Shaping a minibinder for a fructose transporter subunit

A histidine lies on a strand of the bacterial PTS fructose transporter subunit IIA, with greasy side chains beside it and positive charges nearby. This surface is the target for an 82-residue minibinder. Nothing here is measured in a lab: structures and binding effects are all computed predictions.

Target sequence: MRIIDVLNRDFVIADLKSNEKQGVLEEMVSDIASKINGIDREMLLDVLLEREKLGSTGIGYGVAIPHGKMKGINHIIVTFGKSTKGVDFQSLDGKPSHIFFLIIAPEDSTASHLKVLARISRLLKESVFRDKLMSASLRDDIYKIIVDEDRKV

Starting binder: EKTVTVTLENGIYTIILTEKDGSKVKIDRFEMKASKPGDAGVDYEFIAAILRVRGVDVDVDVDIEDGEPSYSLKVNNSDDNQ

Folding the sequences together gives this model.
């Protein structure tokens, strides 16, 4: 599968404004809810916050991958957000998070979300890719960087 | 081949990579709660993502027995072609 099969350009946030975990998740959830009719904003936020309570999804190297499963959707939702200033996301390496890939899967999905997360994490291992994302300021440039990196594999 | 061992003691996960020569490298150590009792509550997708970002290519295998998922991590020792 390709990232462009699950990530729409409209779902790229070029600069997140919040500087802490709940605020960033609220910002990303509100963006999703503004673009997808009928999505339960409160349930979506609750799913993400309940997962974070088990342990941060900030994996280090400036990267966080908030994720969860949710009732009431029939397709995987992927969004991207970048924080230029950084977010205290309680990451495993104790450093701020800047690059956010948020993934919500249908409650009954079995394997498709595994493939999405595998693809995203394989891209994110490359420091050059992370550096390109950090240097970009416009939505369309960020989206192109993601699409171009995805094509290399 | 390389193998990955994930151990849970006192709520703390330790991820160890065993190299082809038998040497062991600690990849990470962190606290994470299961969403429910047992293996089915463990977020193996997140553990796999940690490994992949650190350069260890793994797949998550899921086997469902009696309505409960059972997870394992399998190191991909090929040339990373999927």
């Amino acid at each position: 599968m390709r990232i462009i099969d699950v990530l729409n350009r409209d779902f790229v946030i070029a600069d997140l404004k919040s500087n802490e975990k709940q605020g960033v998740l609220e910002e990303m959830v509100s963006d999703i809810a503004s673009k997808i009719n009928g999505i339960d904003r409160e349930m979506l936020l609750d799913v993400l916050l309940e997962r974070e309570k088990l342990g941060s999804t900030g994996i280090g190297y400036g990267v966080a991958i908030p994720h969860g499963k949710m009732k009431g959707i029939n397709h995987i939702i992927v969004t991207f957000g970048k924080s230029t200033k950084g977010v205290d996301f309680q990451s495993l390496d104790g450093k701020p998070s800047h690059i956010f890939f948020l993934i919500i899967a249908p409650e009954d999905s079995t394997a498709s979300h595994l493939k999405v997360l595998a693809r995203i994490s394989r891209l994110l291992k490359e420091s050059v890719f992370r550096d390109k994302l950090m240097s970009a300021s416009l939505r369309d440039d960020i989206y192109k960087i993601i699409v171009d990196e995805d094509r290399k594999v | 081949e390389k193998t990955v061992t994930v151990t849970l003691e006192n709520g703390i996960y330790t991820i160890i990579l065993t190299e082809k020569d038998g040497s062991k490298v600690k990849i990470d150590r962190f606290e994470m709660k299961a969403s429910k009792p047992g293996d089915a509550g463990v977020d193996y997708e997140f553990i796999a993502a940690i490994l992949r970002v650190r350069g260890v290519d793994v797949d998550v295998d899921v086997d469902i027995e009696d309505g409960e998922p059972s997870y394992s991590l399998k190191v991909n020792n090929s040339d990373d072609n999927q």

The starting binder lays a helix across the site, with its F46 against the target histidine, H67. Alongside, binder K33 forms a backbone hydrogen bond with target L54, while binder D57 and D59 form salt bridges with target R122. Each round makes one or more swaps in the parent, the best design so far, and only a variant that scores above the parent replaces it.

What does S35A+D43I+F46E+A49L do? Binder S35 grazes target L54, and D43 pairs with target R51 and hydrogen-bonds to H67. Binder F46 rests on target T57, I59, I65 and H67, and A49 on target L117. The variant is predicted to bind worse and has no reliable pose. Putting a charge into the phenylalanine's largely nonpolar seat is a plausible cause, though any of the swaps could contribute.

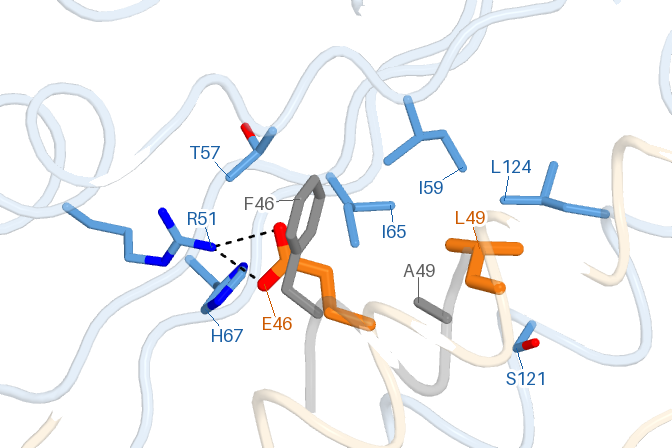
Binder F46E+A49L near target R51, T57, I59, I65, H67, S121 and L124, with old side chains gray, new ones orange and target residues blue. In every panel, a dashed line is a polar contact in that particular model; the description keeps to bonds found in a majority of the models.

How does A49W+R52Q+R54L+Q82Y fare? Binder A49 meets target L117, R52 lies against target A118 and S121, R54 brushes target I59 and Y61, and Q82 has no steady contact. This design scores far below the parent, with no dependable placement. Tryptophan may be too large for the alanine's space, but its effect cannot be separated from the loss of both arginines.

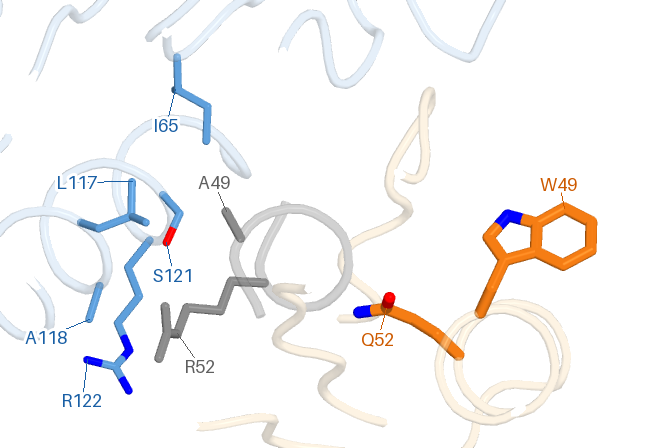
Binder R52Q+A49W overlaid on the parent's pose, with target I65, L117, A118, S121 and R122.

What about R54N alone? The binder's arginine only skims target I59 and Y61. The swap is predicted to impair binding greatly, and the pose becomes uncertain. Such light contact hardly explains the loss, although the arginine's reach or charge may help position the end of the helix.

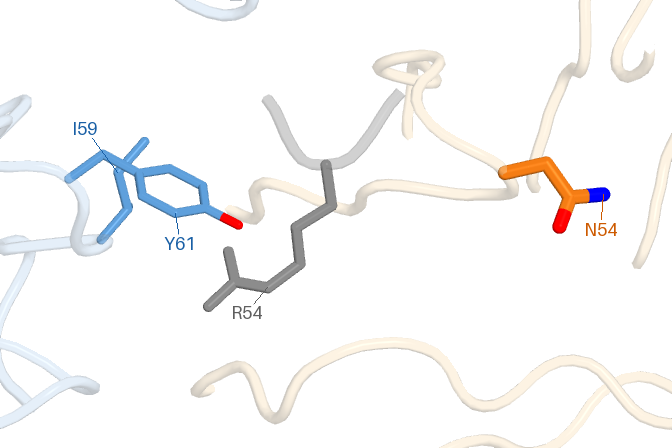
Binder R54N overlaid on the parent's pose, beside target I59 and Y61.

Where does E31G+F46D+R52M+R54E lead? Binder E31 lightly touches target L54 and G55, F46 covers the patch around target I65, R52 meets target A118 and S121, and R54 grazes target I59 and Y61. Predicted binding is far worse, with no clear docking position. Burying aspartate is probably costly, and glycine may loosen the binder's strand, but neither is tested alone.

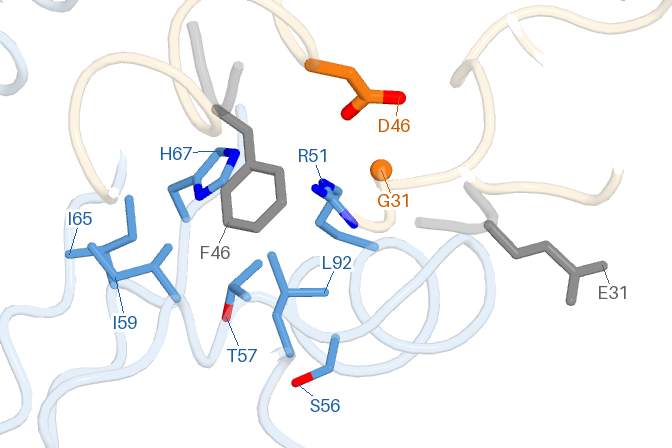
Binder F46D+E31G overlaid on the parent's pose, with target R51, S56, T57, I59, I65, H67 and L92.

What happens with E45V? Binder E45 hydrogen-bonds to target H113 and leans on both H113 and L114. The variant scores far below the parent and cannot be placed with confidence. Valine is shorter, has no side-chain hydrogen bonding and is less comfortable in a helix, any of which could account for the drop.

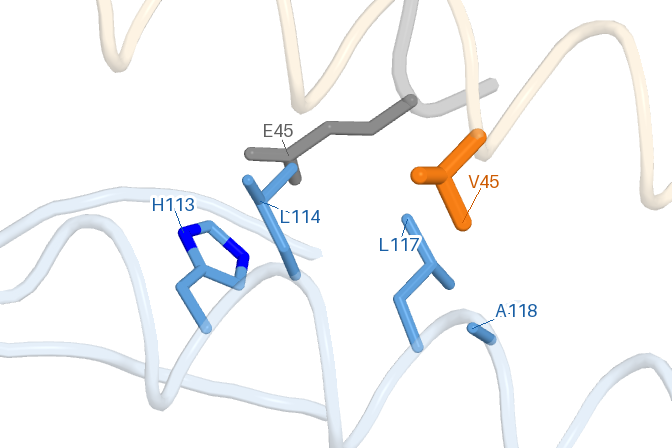
Binder E45V beside target H113, L114, L117 and A118.

How much difference does A49G make? It removes just the binder methyl group that rests on target L117. The design is predicted to bind far worse, and no trustworthy pose emerges. Glycine probably leaves a gap at the interface while making the helix more flexible.

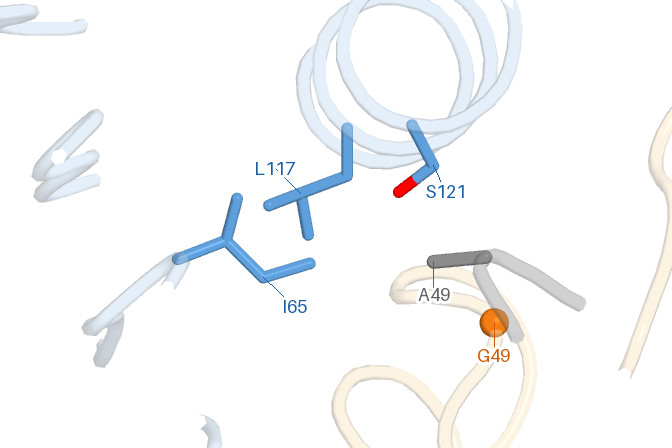
Binder A49G with target I65, L117 and S121.

What comes of N10D+F46E+R52A+V53I? Binder N10 has no steady contact, F46 sits on the patch by target H67, and R52 meets target A118 and S121. Binder V53 nestles among target I59, Y61, S121 and L124. The combination is predicted to impair binding severely and leaves the pose unresolved. An acid at binder position 46 is again a suspect, though it again comes with other changes.

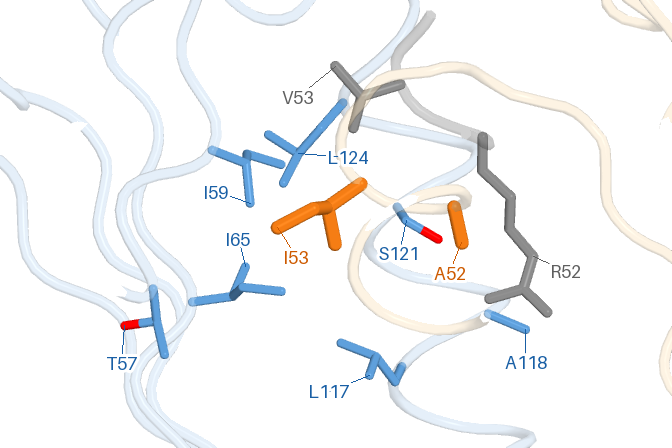
Binder V53I+R52A overlaid on the parent's pose, with target T57, I59, I65, L117, A118, S121 and L124.

What does D28E change? Binder D28, on a strand, only just reaches target L92. The variant is predicted to bind better and becomes the parent. E28 now rests against that leucine, suggesting that the extra methylene supplies useful reach while preserving the charge.

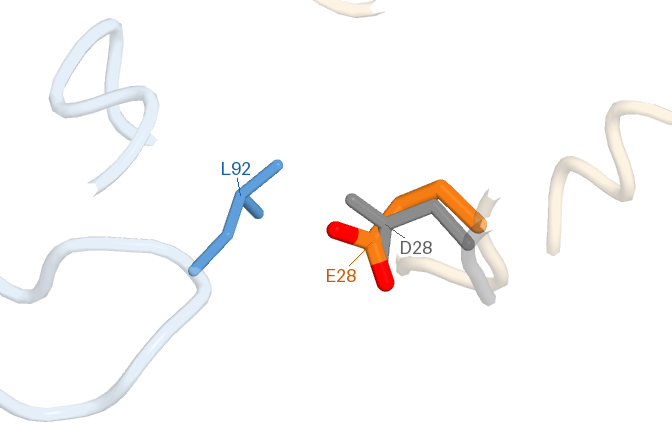
Binder D28E next to target L92.

How does E9K+E19K+E28A+A40K compare? Of these binder residues, only E28 has a steady partner, target L92. The design scores about level with the parent, which stays. Neither the alanine nor the new lysines hold a contact. The touch on target L92 thus looks dispensable, unless the other swaps offset its loss.

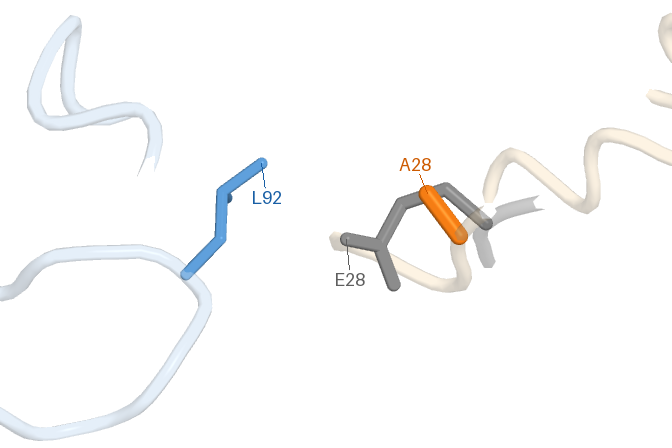
Binder E28A next to target L92.

What is the effect of K33Y+A49Q+R52Y+V60L? Binder K33 holds target L54, and A49 now lightly touches target I59, I65, L117 and S121. Binder R52 lies on target A118 and hydrogen-bonds to S121, while binder V60 meets target L114. The result scores far below the parent, without a settled pose. Crowding by glutamine or the other bulky replacements is one possible reason.

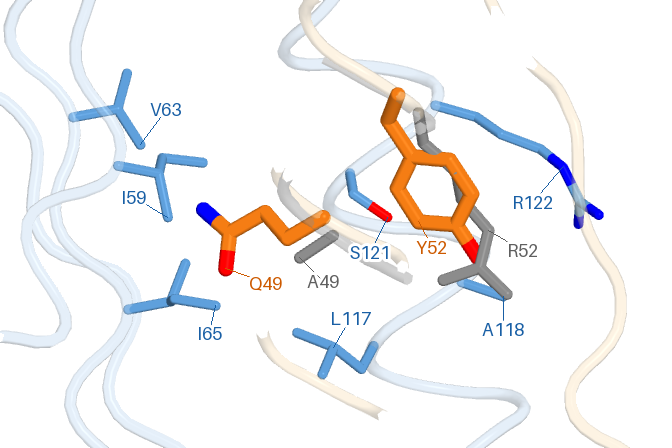
Binder R52Y+A49Q overlaid on the parent's pose, with target I59, V63, I65, L117, A118, S121 and R122.

What does V53I do by itself? In this parent, binder V53 contacts target I59, Y61 and S121. Predicted binding is about the same, so valine stays. Isoleucine keeps target I59 and Y61 and trades S121 for V63 and L124. The pocket seems to accept another carbon without rewarding it.

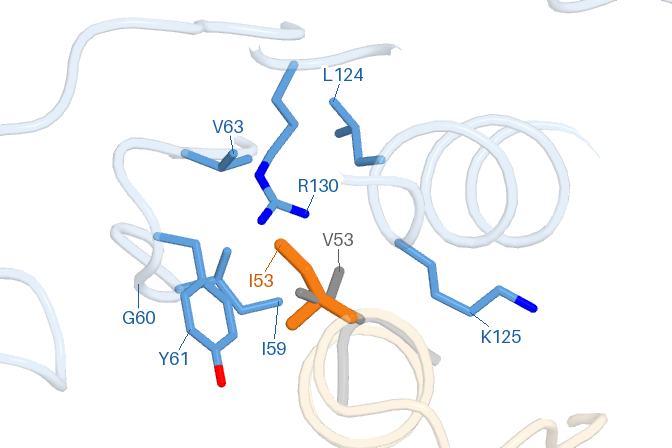
Binder V53I among target I59, G60, Y61, V63, L124, K125 and R130.

How about E45D+R54Y+G55D+D57L? Binder E45 hydrogen-bonds to target H113, and R54 now does so to the backbone of target I59. Binder G55 grazes target K125, and D57 pairs with target R122. The variant is predicted to bind far worse and lacks a convincing pose. Several polar links may fail together, since aspartate shortens one side chain and tyrosine and leucine remove charges.

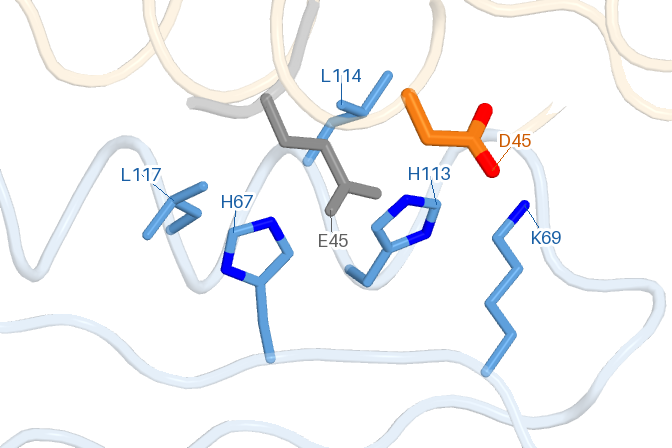
Binder E45D overlaid on the parent's pose, with target H67, K69, H113, L114 and L117.

What follows from V58W? Binder V58 sits on a strand and makes only glancing contact with target R122. The swap is predicted to impair binding sharply, leaving the binder's position in doubt. The contacts offer little explanation, though so large a ring might disturb the binder's own packing.

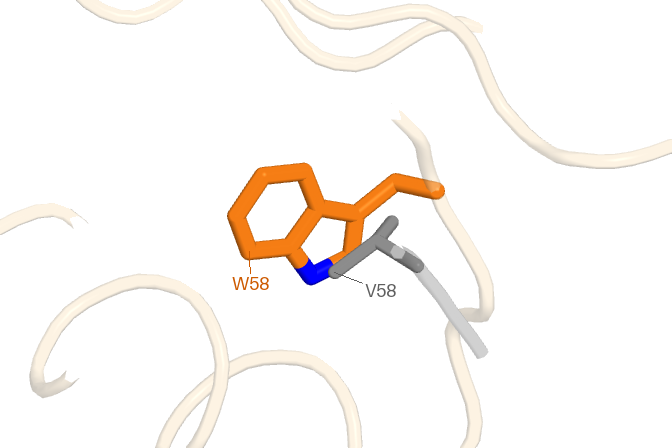
Binder V58W, with no target residue close enough to draw.

Where does I50L+R52Y+D59Q+N76E land? Binder I50 touches target I59 and L92, R52 hydrogen-bonds to target S121, D59 pairs with target R122, and N76 has no steady partner. It scores below the parent. L50 retains only target L92, Y52 rests on target A118 and S121 without the hydrogen bond, and Q59 loses the salt bridge. Binder F46 also slips off target H67. These losses probably add up.

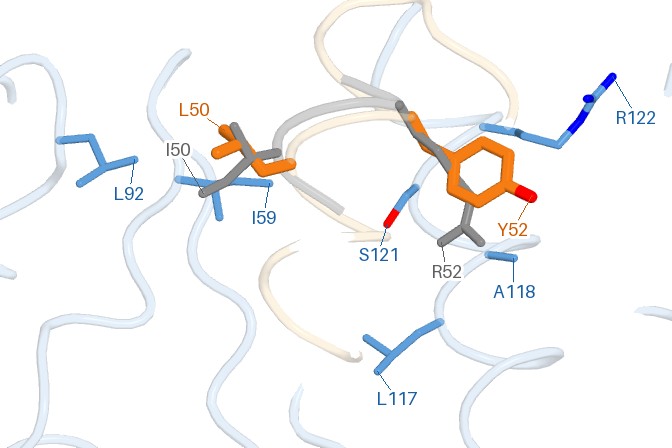
Binder R52Y+I50L with target I59, L92, L117, A118, S121 and R122.

What happens with I12V+L17Y+S23N+D63E? Binder S23 is in a loop, the others are on strands, and none steadily touches the target. The design scores far above the parent and takes its place. The new residues make no steady contact either, yet the interface shifts. Binder D39 gains a salt bridge with target K69, and binder V42 settles against target H113. Meanwhile, binder E28 leaves target L92, and binder D43 loses its polar links to target R51 and H67. The swaps may adjust how the fold presents its helix, but no single one can be credited.

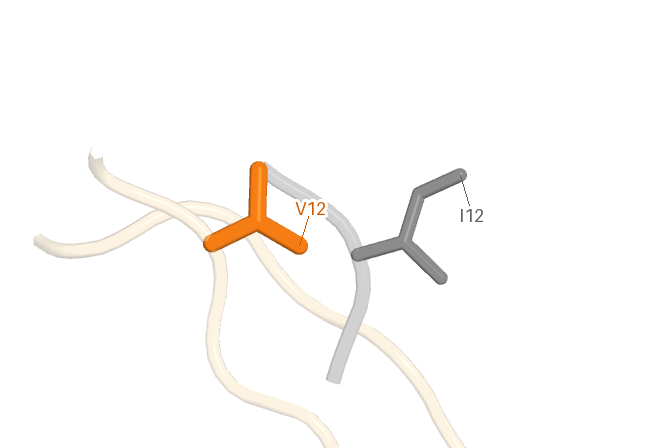
Binder I12V, with the old binder overlaid on the new pose and no target residue close enough to draw.

Does E31V alter anything? Binder E31 has no steady target contact in the new parent. The two designs score about the same, and the swap is not kept. Valine finds no partner either, so this strand position probably contributes little to the interface.

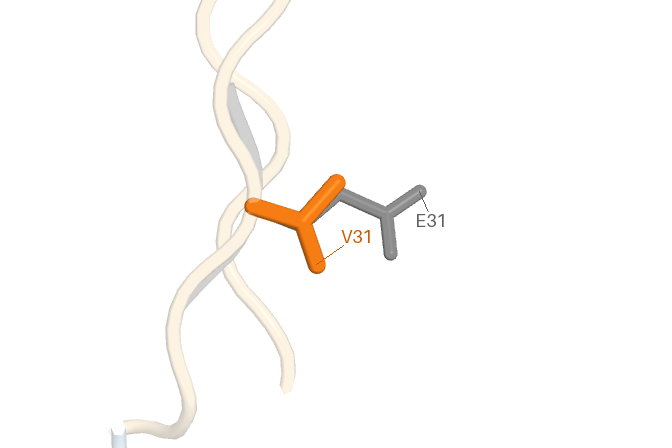
Binder E31V, with no target residue within drawing distance.

How does A34K+D39E+R52D+G55E turn out? Binder A34 and G55 brush target L54 and K125, respectively, and D39 pairs with target K69. Binder R52 hydrogen-bonds to target S121 and lies along R122 and K125, despite their like charge. Predicted binding is far worse. E39 keeps the salt bridge and D52 the hydrogen bond, but the arginine's packing disappears. Binder D59 also loses target R122, E45 loses target A118, and V53 loses target R130. Reach may matter more than charge matching at position 52, though the other swaps cloud that reading.

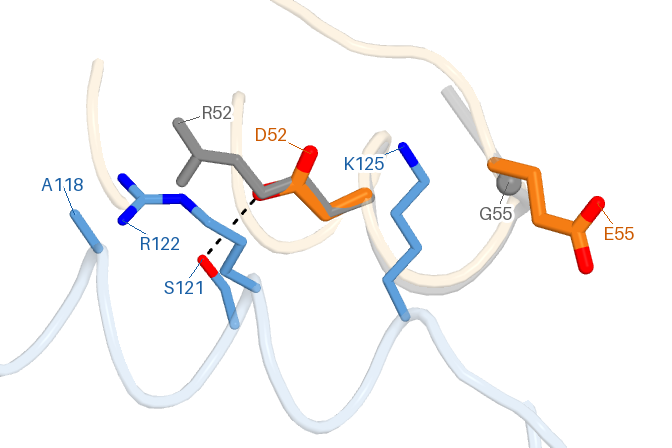
Binder R52D+G55E beside target A118, S121, R122 and K125.

What about I27T? Binder I27 is a strand residue with no steady hold on the target. Predicted binding is essentially unchanged, and the parent stays. Threonine makes no lasting contact either, and its similarly branched shape probably suits the strand.

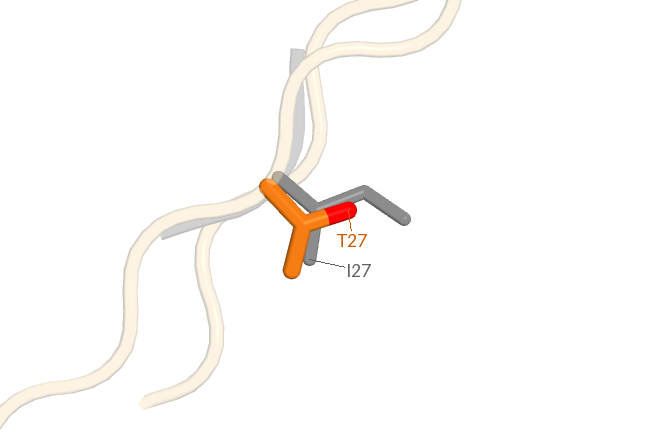
Binder I27T, with no target residue near enough to show.

How does V53I behave in this parent? Binder V53 now touches target I59, Y61, V63 and R130. The variant scores about even with the parent and is not carried forward. Isoleucine meets the same residues, which suggests that either side chain fills the pocket adequately.

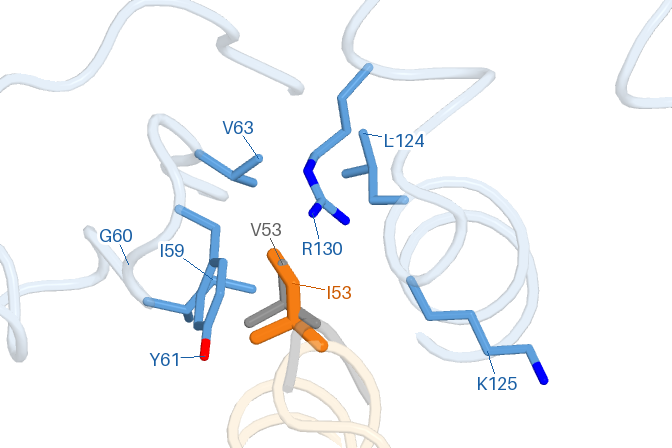
Binder V53I among target I59, G60, Y61, V63, L124, K125 and R130.

The best design overall carries I12V+L17Y+S23N+D28E+D63E. It is predicted to bind far better than the start, and its interface is modelled with confidence.

Final binder: EKTVTVTLENGVYTIIYTEKDGNKVKIERFEMKASKPGDAGVDYEFIAAILRVRGVDVDVDVEIEDGEPSYSLKVNNSDDNQ

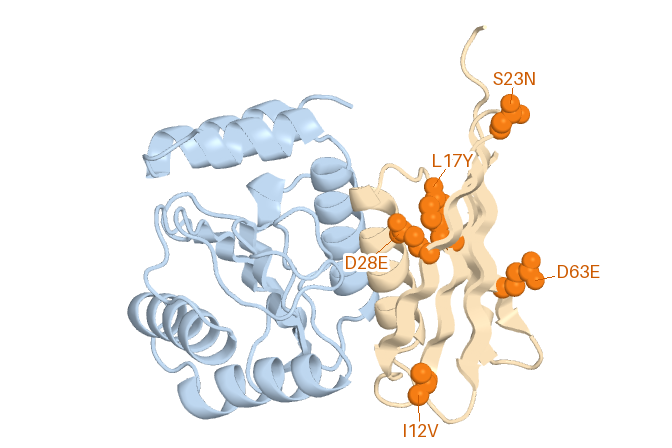
The whole final complex, with the target pale blue, the binder pale orange and side chains that differ from the start as orange spheres.

The predictions favor a binder helix with a nonpolar center: F46 against target T57, I59 and H67, I50 against target I59 and L92, and valine or isoleucine at position 53 beside target Y61 and V63. Alanine is favored at binder position 49, where glycine alone is costly and larger residues appear only in lower-scoring combinations.

Around that center, they favor long, charged side chains. Binder E45 lies along the target helix bearing L114, R52 hydrogen-bonds to target S121, and R54 reaches the backbone of target I59. At the edges, binder K33 holds target L54, V42 covers target H113 and L114, and the acids D39 and D59 pair with target K69 and R122.

The models argue against E45V, R54N and V58W in the binder. On the weaker evidence of combined swaps, they also discourage putting an acid at position 46 or replacing R52. What they favor is keeping the helix's contact face intact while varying the strands and loops that support it.